# Mutating an antibody Fv against the toxin RelE

The target was the addiction module toxin RelE from Pseudomonadota: MKVFWTRDAQQDRLDIWEYLASENPGAAAHMDILFSTTAARLRSFPMMGKPGRIPGTRELIPHESYRLVYQIEADVLWVLALVHTSRMWPPLGDDQRHQQ

The starting binder was this antibody Fv: VH: QVQLVESGGGVVRPGRSLRLSCAASGFTFSNYKMNWVRQAPGKGLEWVAYIRARLGTAYYRDSVKGRFTISRDDSKNTLYLQMNSLRTEDTAVYYCARGIDSSTIALWDAHAMEVWGLGTTVTVSS VL: DIVMTQSPLSLSVTPGEPASISCRSSQSLLTEAGEIALDWYLQKPGHSPQLLIYLASKRASGVPDRFSGSGSGTEYTLKISRVEAEDVGVYYCMQSARVPLTFGQGTKLEIK

Predicted starting complex, target first:
């Protein structure tokens, strides 16, 4: 199965890298490899995540700090978001300050 | 039928705050990414911020990051822009804009702005 | 930031004649899914912007087929096959491949 990252998910990945790299470039690199490895596993096991809290999505936790949200459309798996696990999920109203 | 109506603009001194609102009607607000775009008098368009549908993540241009906060209340079908520490350079008409209507993720991933409000004017002057 | 450069910045067109507006990006706008993240807007005098073209070549709902978009790499073109009086206004390209989203400086289209 093909795995694509939405432009928003790619921006999440970049934002997480920049956040972690400001403190520890090694931690940023390890986290990004973990996201990449997880996406690779989804190519072979697209149903390994659980049904997501948003209808039509699925979720898994590649690291204790981050949730990966994805959806399958036809024969393509789309990574929709990377969301910090301490953030309230699904989001309530206008509470977005903790994602960054 | 589909409509976006901005409000909350006004004349303020530098360093003050304003909160813009955008009331949405005629569509399922929670399904669309929402944007603020501004236009200074006699100038071109400048994107300010967007907020994703349902996922709630927000993105900003660098010049407003840390001063402006985009948010949405899906229960009220309303988009907000909290503007703090306003500068004369923030003087503009502020437009609310909705993403495109699509049934596929590839098209939903597009940032094209299909529906626009009439704008609300913000003037920052001493 | 991706810089978007439009040319010409102004043009005058005889009604019924074609018009062409160019937009250049400082980086490729190709997405992972193979789409070109480039959109075109028209702002008519006294009006809000309206979407004409998205993903380089797709017409927005209600946009006449005399408008077409094309391009590749870093060069993009909006074409109007036959200009009408209602086409007067300022045309903007915008890239949406990366945050921050960025517009070109605009092209003013007038009728001779």
């Amino acid at each position: 199965m093909k795995v694509f990252w939405t432009r928003d998910a790619q921006q999440d990945r970049l934002d997480i890298w920049e956040y972690l790299a400001s403190e520890n470039p090694g931690a940023a690199a390890h986290m990004d490899i973990l996201f990449s490895t997880t996406a690779a596993r989804l190519r072979s096991f697209p149903m390994m995540g659980k049904p997501g809290r948003i209808p039509g999505t699925r979720e898994l936790i590649p690291h204790e700090s981050y949730r990966l949200v994805y959806q399958i459309e036809a024969d393509v798996l789309w990574v929709l978001a990377l969301v910090h696990t301490s953030r309230m999920w699904p989001p309530l109203g206008d509470d977005q300050r903790h994602q960054q | 039928q589909v409509q976006l109506v901005e409000s909350g603009g006004g004349v303020v001194r530098p360093g003050r705050s304003l909160r813009l609102s955008c009331a949405a009607s005629g569509f399922t607000f929670s399904n669309y990414k929402m944007n603020w775009v501004r236009q200074a008098p006699g100038k071109g368009l400048e994107w300010v911020a967007y907020i994703r549908a349902r996922l709630g993540t927000a993105y900003y241009r660098d010049s407003v990051k840390g001063r402006f906060t985009i948010s949405r209340d899906d229960s009220k079908n309303t988009l907000y822009l909290q503007m703090n520490s306003l500068r004369t350079e923030d003087t503009a008409v502020y437009y609310c804009a909705r993403g495109i209507d699509s049934s596929t993720i590839a098209l939903w991933d597009a940032h094209a702005m299909e529906v626009w409000g009439l704008g609300t004017t913000v003037t920052v002057s001493s | 930031d991706i810089v978007m450069t439009q040319s010409p910045l102004s043009l005058s067109v005889t009604p019924g004649e074609p018009a062409s507006i160019s937009c250049r990006s400082s980086q490729s706008l190709l997405t992972e899914a193979g789409e070109i993240a480039l959109d075109w807007y028209l702002q008519k005098p006294g009006h809000s912007p309206q979407l004409l073209i998205y993903l380089a070549s797709k017409r927005a709902s209600g946009v006449p087929d005399r408008f077409s978009g094309s391009g590749s790499g870093t060069e993009y073109t909006l074409k109007i096959s036959r200009v009408e009086a209602e086409d007067v206004g300022v045309y903007y390209c915008m890239q949406s491949a990366r945050v921050p989203l960025t517009f070109g400086q605009g092209t003013k289209l007038e009728i001779k």

The site had two main parts. A target helix presented the polar residues R7, D8, Q10, Q11 and D12. Heavy-chain K33, Y50, R52 and Y59 gathered around its two aspartates, while heavy-chain D109 and light-chain S96 engaged its arginine. Nearby, target strands carrying Q71, E73, W78 and L80 offered a packing surface for heavy-chain I105, and heavy-chain L55 lay against target L80 and the loop residue W89.

All structures and binding effects described here were predicted by a model, so experiments might show something different. Residues are numbered sequentially along each chain, not by an antibody scheme. Each design was built on and compared with the best one so far, called the working design.

## Design 1: heavy-chain R52->K / light-chain E32->V

The pair heavy-chain R52->K / light-chain E32->V was far less likely to bind, by the model. The arginine had contacted target D8, D12 and the L80 backbone, and the glutamate had hydrogen-bonded to target Q10 and the W5 backbone. Lysine offers fewer hydrogen-bonding geometries and the valine side chain none, but the complex could not be modelled reliably enough to trace the cause. The starting sequence remained the working design.

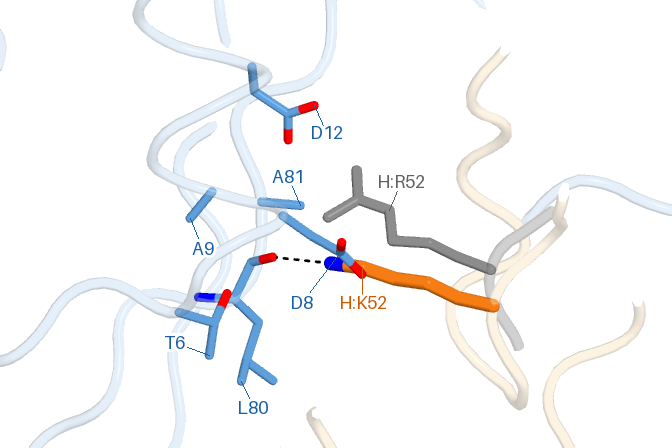
Heavy-chain R52->K is shown near target D8, D12 and L80, with the old side chain gray, the new one orange and target residues blue. In every panel, a dashed line is a polar contact in that particular model; the description keeps to bonds found in a majority of the models.

## Design 2: light-chain V99->N

Light-chain V99->N, in CDR-L3, outperformed the working design in silico. Valine had simply rested against target Q11. Asparagine kept that contact in a shifted pose and added hydrogen bonds to target R7 and, through its backbone, to Q11. An amide probably suited this polar helix better than a hydrocarbon. The mutation was carried forward.

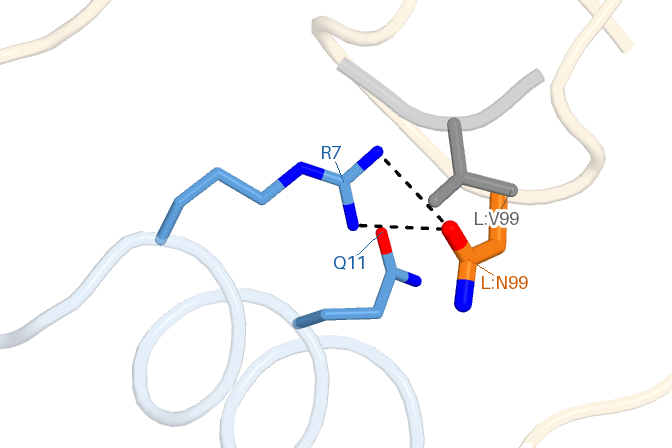
Light-chain V99->N is shown beside target R7 and Q11.

## Design 3: heavy-chain R52->N / I105->P

Heavy-chain R52->N / I105->P was about level with the working design by the score. Asparagine replaced the arginine's salt bridge, now with target D8, with a hydrogen bond. Proline, in CDR-H3, lost a backbone hydrogen bond to target E73 but packed against Q71, E73, W78 and L80. Either both changes were tolerated or they offset each other, and neither was kept.

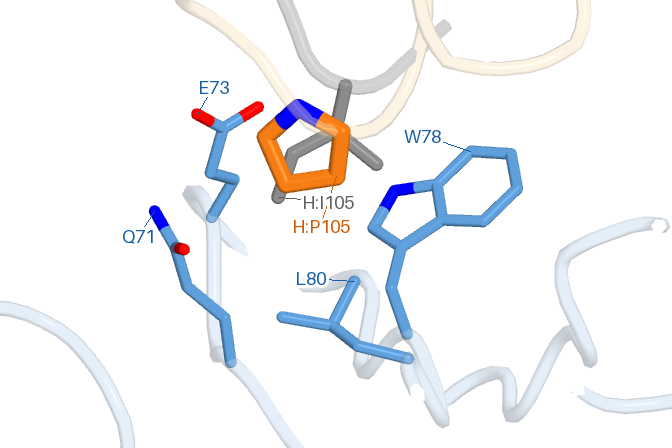
Heavy-chain I105->P is shown with target Q71, E73, W78 and L80.

## Design 4: heavy-chain Y59->N / D109->L

Heavy-chain Y59->N / D109->L was computed to be highly unfavorable. The tyrosine had packed against target D8 and D12 and hydrogen-bonded to D12, whereas the shorter asparagine hardly reached the helix. Leucine met target T6 and W78 but could not reproduce the aspartate's hydrogen bond to the R7 backbone. The pose shifted, plausibly because two polar anchors were removed together.

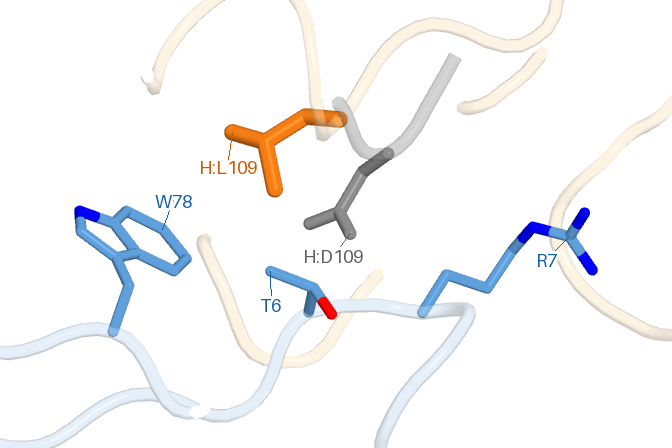
Heavy-chain D109->L is shown among target T6, R7 and W78.

## Design 5: heavy-chain G56->L / H111->A

With heavy-chain G56->L / H111->A, the Fv was more likely to bind, by the model. Glycine in CDR-H2 had only grazed target P91, and leucine now packed against it. Alanine in CDR-H3 gave up the histidine's hydrogen bond to target D8 but stayed in contact with R7. The added nonpolar packing may have helped, although neither mutation was tested alone. Both entered the working design.

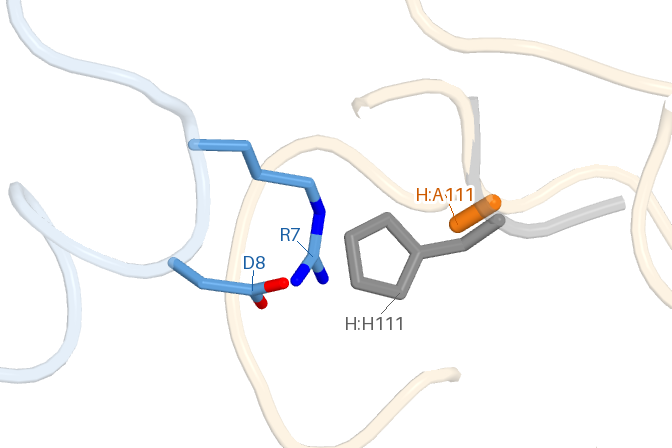
Heavy-chain H111->A is shown next to target R7 and D8.

## Design 6: heavy-chain R52->Y / light-chain L101->D

Heavy-chain R52->Y / light-chain L101->D was far inferior by the score. Aspartate formed a salt bridge with target R7, which the leucine had scarcely touched. Tyrosine hydrogen-bonded to target D8 but lost the arginine's salt bridge there and its bond to the L80 backbone. A new charge pair does not guarantee a gain, since charged groups must shed water to meet.

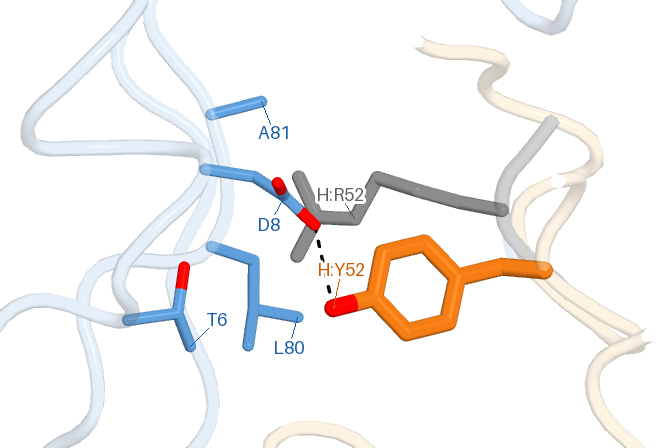
Heavy-chain R52->Y is shown near target T6, D8 and L80.

## Design 7: heavy-chain R52->D / I105->P

Heavy-chain R52->D / I105->P underperformed in silico. Aspartate put a negative charge beside target D8 where a salt bridge had been, and proline retained only the packing against target E73. The same proline had been tolerated alongside asparagine in design 3, which suggested charge repulsion as a cause, though the working design had since changed.

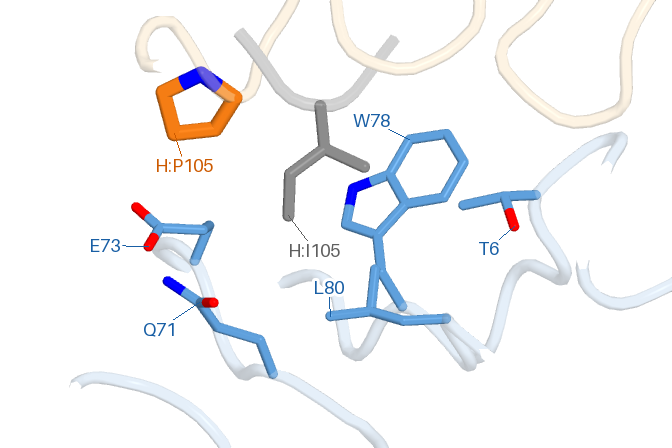
Heavy-chain I105->P is shown facing target Q71, E73, W78 and L80.

## Design 8: heavy-chain R54->E

The single mutation heavy-chain R54->E was computed to be unfavorable. This CDR-H2 arginine had hydrogen-bonded to target Q71, while glutamate lay against target I54 instead. The pose shifted, and heavy-chain L55 lost contact with target L80. The position appeared to suit a long hydrogen-bond donor better than an acid.

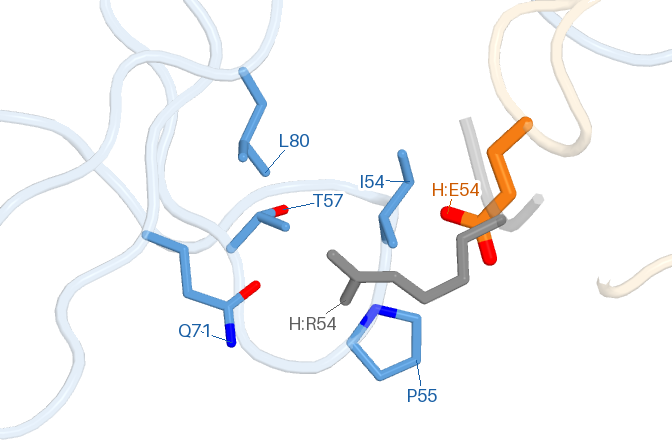
Heavy-chain R54->E is shown with target I54, P55 and Q71.

## Design 9: heavy-chain R54->E / light-chain E32->Q

Heavy-chain R54->E / light-chain E32->Q left the Fv less likely to bind than the working design, by the model. The bond to target Q71 was again lost. In CDR-L1, glutamine exchanged a hydrogen bond to target Q10 for one to the W5 backbone, plus packing against F4. Those contacts evidently did not make up for the charge reversal in the heavy chain.

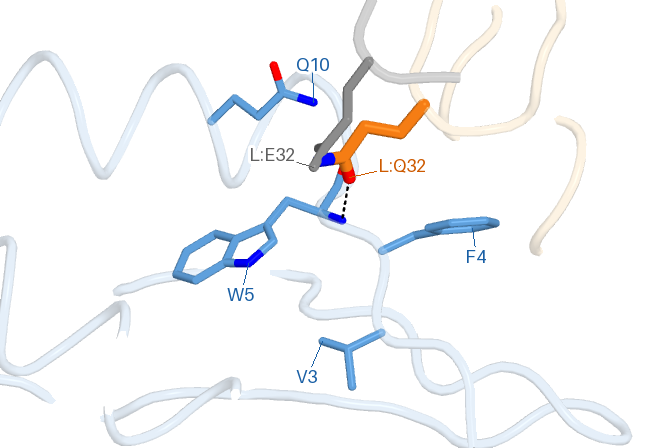
Light-chain E32->Q is shown beside target F4, W5 and Q10.

## Design 10: heavy-chain R52->Q / R54->Y

Heavy-chain R52->Q / R54->Y underperformed by a wide margin in silico. Glutamine made only a hydrogen bond to target D8, and tyrosine rested on target I54 without replacing the bond to Q71. Heavy-chain K33 also lost its salt bridge, so target D8 was left without either charged partner, which may have contributed to the drop.

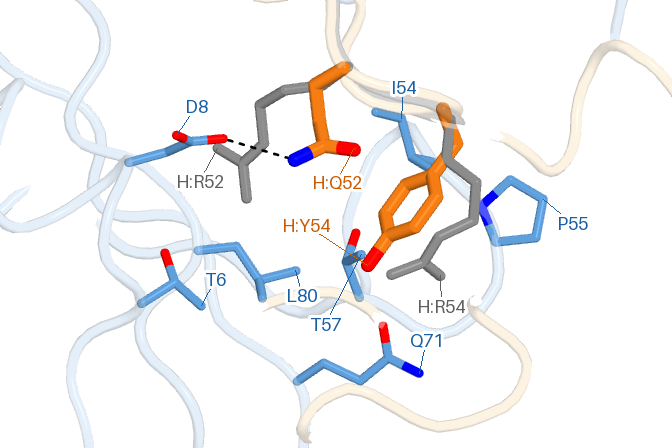
Heavy-chain R52->Q / R54->Y is shown with target D8, I54, Q71 and L80.

## Design 11: heavy-chain Y50->W / light-chain N99->T

Heavy-chain Y50->W / light-chain N99->T was computed to be strongly unfavorable. Tryptophan still packed against target D8 but lacked the tyrosine's hydrogen bonds to R7 and D8. Threonine bonded to target Q11 but, unlike asparagine, not to R7. Each mutation thus removed a partner of the same target arginine, a possible reason for the result even though heavy-chain D109 regained a salt bridge to it.

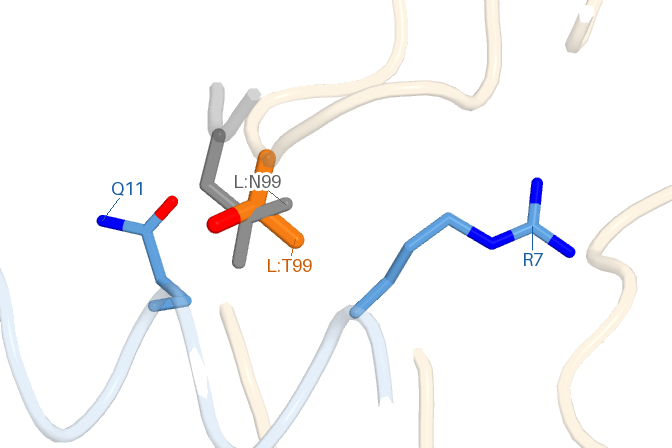
Light-chain N99->T is shown near target R7 and Q11.

## Design 12: heavy-chain I105->V

By the score, heavy-chain I105->V was inferior. Valine kept the backbone hydrogen bond to target E73 and the packing against E73 and W78, but no longer reached Q71 or L80. With no contact changes elsewhere, the loss of a single methylene group most likely left this strand surface less well covered.

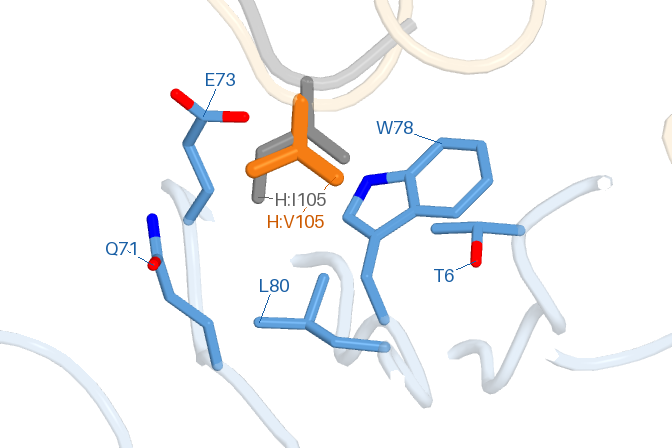
Heavy-chain I105->V is shown with target Q71, E73, W78 and L80.

## Design 13: heavy-chain L55->V / light-chain S96->M

Heavy-chain L55->V / light-chain S96->M was less likely to bind, by the model. Leucine had spanned target I54, L80 and W89, whereas valine reached only W89. Methionine preserved the serine's backbone hydrogen bond to target R7. Reduced hydrophobic packing was the more visible explanation, but a cost from the bulkier methionine could not be excluded.

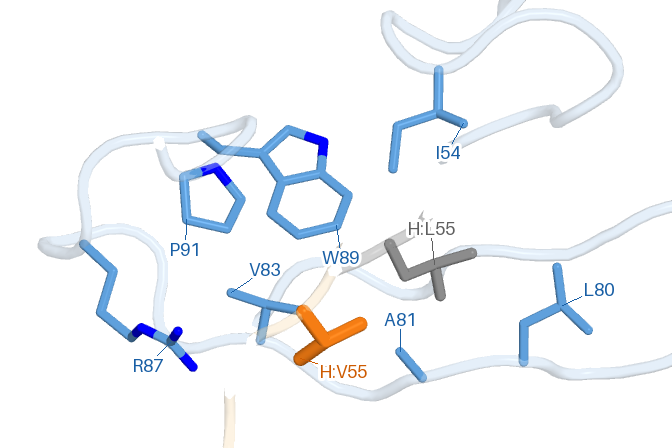
Heavy-chain L55->V is shown among target I54, L80 and W89.

## Design 14: heavy-chain L55->R / Y59->H

In silico, heavy-chain L55->R / Y59->H greatly underperformed. Arginine left the leucine's hydrophobic patch and merely brushed target P91, which heavy-chain L56 also stopped packing against. Histidine made only glancing contact with target D8, Q11 and D12, where tyrosine had fitted closely. CDR-H2 seemed to have loosened on both parts of the site.

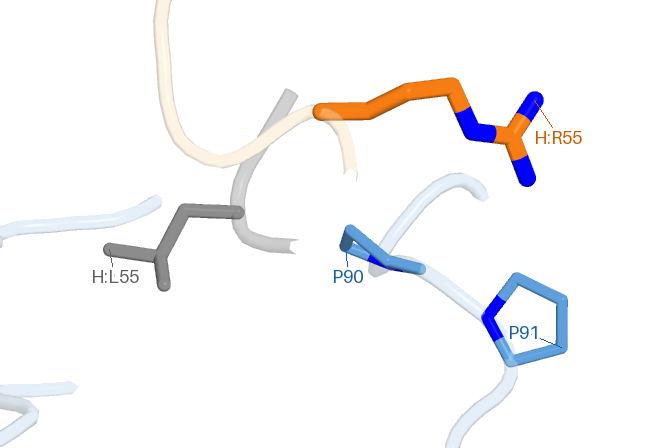
Heavy-chain L55->R is shown near target P90 and P91, with the old binder laid onto the new pose.

## Design 15: heavy-chain R52->Y / Y59->R

Heavy-chain R52->Y / Y59->R was computed to be unfavorable. The new arginine formed salt bridges with target D8 and D12, a sensible match for this acidic face. The new tyrosine, however, hardly met target D8, and the old arginine's bond to the L80 backbone was gone. Supplying positive charge from another position was apparently not enough.

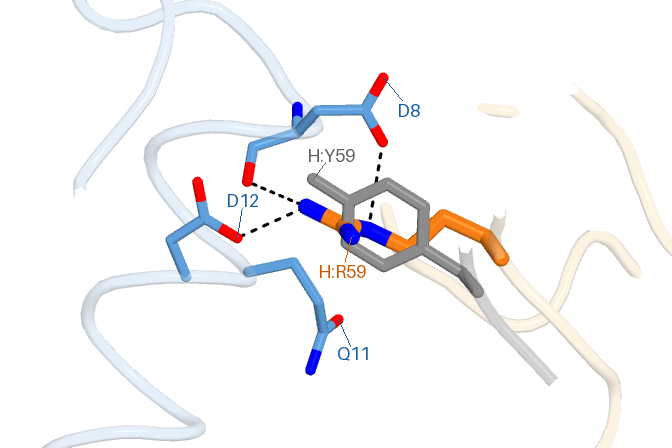
Heavy-chain Y59->R is shown beside target D8, Q11 and D12.

## Design 16: heavy-chain R54->V / Y59->E

Heavy-chain R54->V / Y59->E proved far inferior by the score. Valine could not hydrogen-bond to target Q71, while glutamate lost the tyrosine's bond to target D12 and sat close to the like-charged D15. Heavy-chain L55 and W108 also came away from target L80. Repulsion and lost packing may both have contributed. The working design was still design 5.

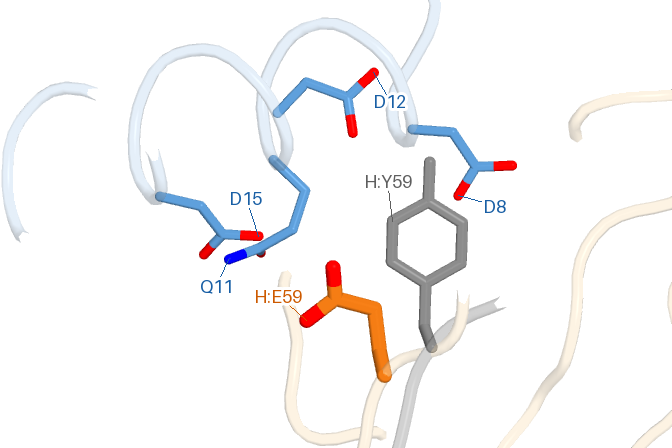
Heavy-chain Y59->E is shown with target D8, Q11, D12 and D15.

## Design 17: heavy-chain T57->L / A106->E

Heavy-chain T57->L / A106->E was superior by the score. Leucine kept the threonine's contact with target W89 and extended to V83, while glutamate packed against target W78 as alanine had. Broader hydrophobic coverage may have outweighed the loss of contacts from heavy-chain Y59 and I105, but the two mutations' effects were not separated. Both were kept.

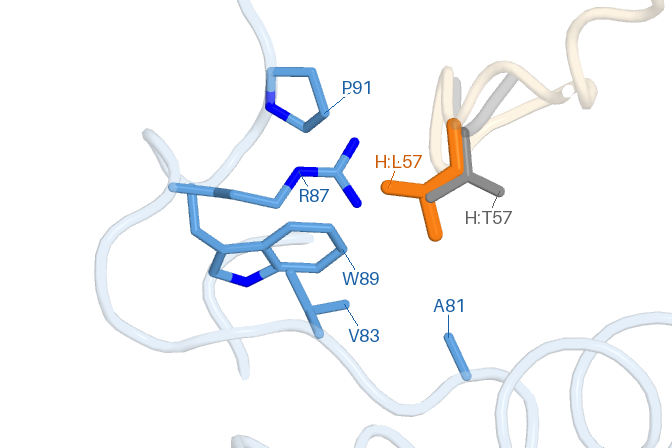
Heavy-chain T57->L is shown near target V83, W89 and P91.

## The final design

Design 17 was the best overall and far outperformed the start in silico. It carried heavy-chain G56->L / T57->L / A106->E / H111->A and light-chain V99->N.

Its sequence was: VH: QVQLVESGGGVVRPGRSLRLSCAASGFTFSNYKMNWVRQAPGKGLEWVAYIRARLLLAYYRDSVKGRFTISRDDSKNTLYLQMNSLRTEDTAVYYCARGIDSSTIELWDAAAMEVWGLGTTVTVSS VL: DIVMTQSPLSLSVTPGEPASISCRSSQSLLTEAGEIALDWYLQKPGHSPQLLIYLASKRASGVPDRFSGSGSGTEYTLKISRVEAEDVGVYYCMQSARNPLTFGQGTKLEIK

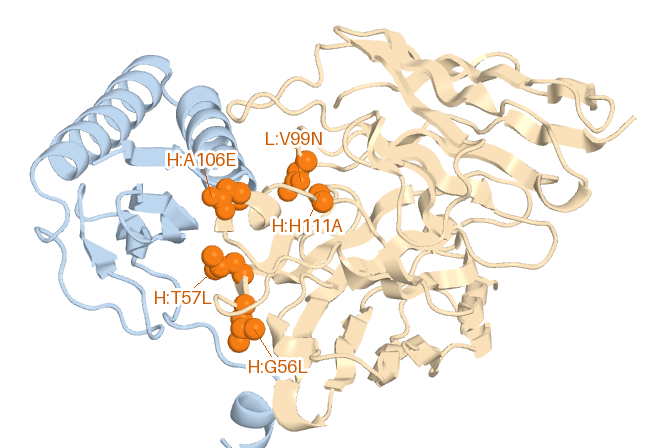
The whole final complex is shown with the target pale blue, the binder pale orange and the side chains that differ from the start as orange spheres.

## What RelE wanted from a binder

At the target helix, the predictions favored well-placed polar partners. Heavy-chain K33 and R52 supplied positive charge to target D8, and heavy-chain Y50 and Y59 combined aromatic packing with hydrogen bonds. Heavy-chain D109 and light-chain S96 held target R7, while an amide at light-chain position 99 linked target R7 and Q11. Heavy-chain R52 was replaced without penalty only by asparagine, and only alongside a second mutation.

On the strands and loops, the predictions favored aliphatic side chains with enough reach: leucines at heavy-chain positions 55 to 57 over target L80, V83, W89 and P91, and isoleucine rather than valine at heavy-chain position 105. Beside them, heavy-chain R54 provided a long donor for target Q71. Heavy-chain framework residues also met target D94 and D95 in the final model, but no mutation tested them directly.

The predictions disfavored designs that put acids at heavy-chain positions 52, 54 or 59, shortened or charged heavy-chain L55, or replaced either tyrosine at the helix. Most of that evidence came from paired mutations, so the clearest individual preferences were for light-chain N99 over valine, heavy-chain R54 over glutamate and heavy-chain I105 over valine.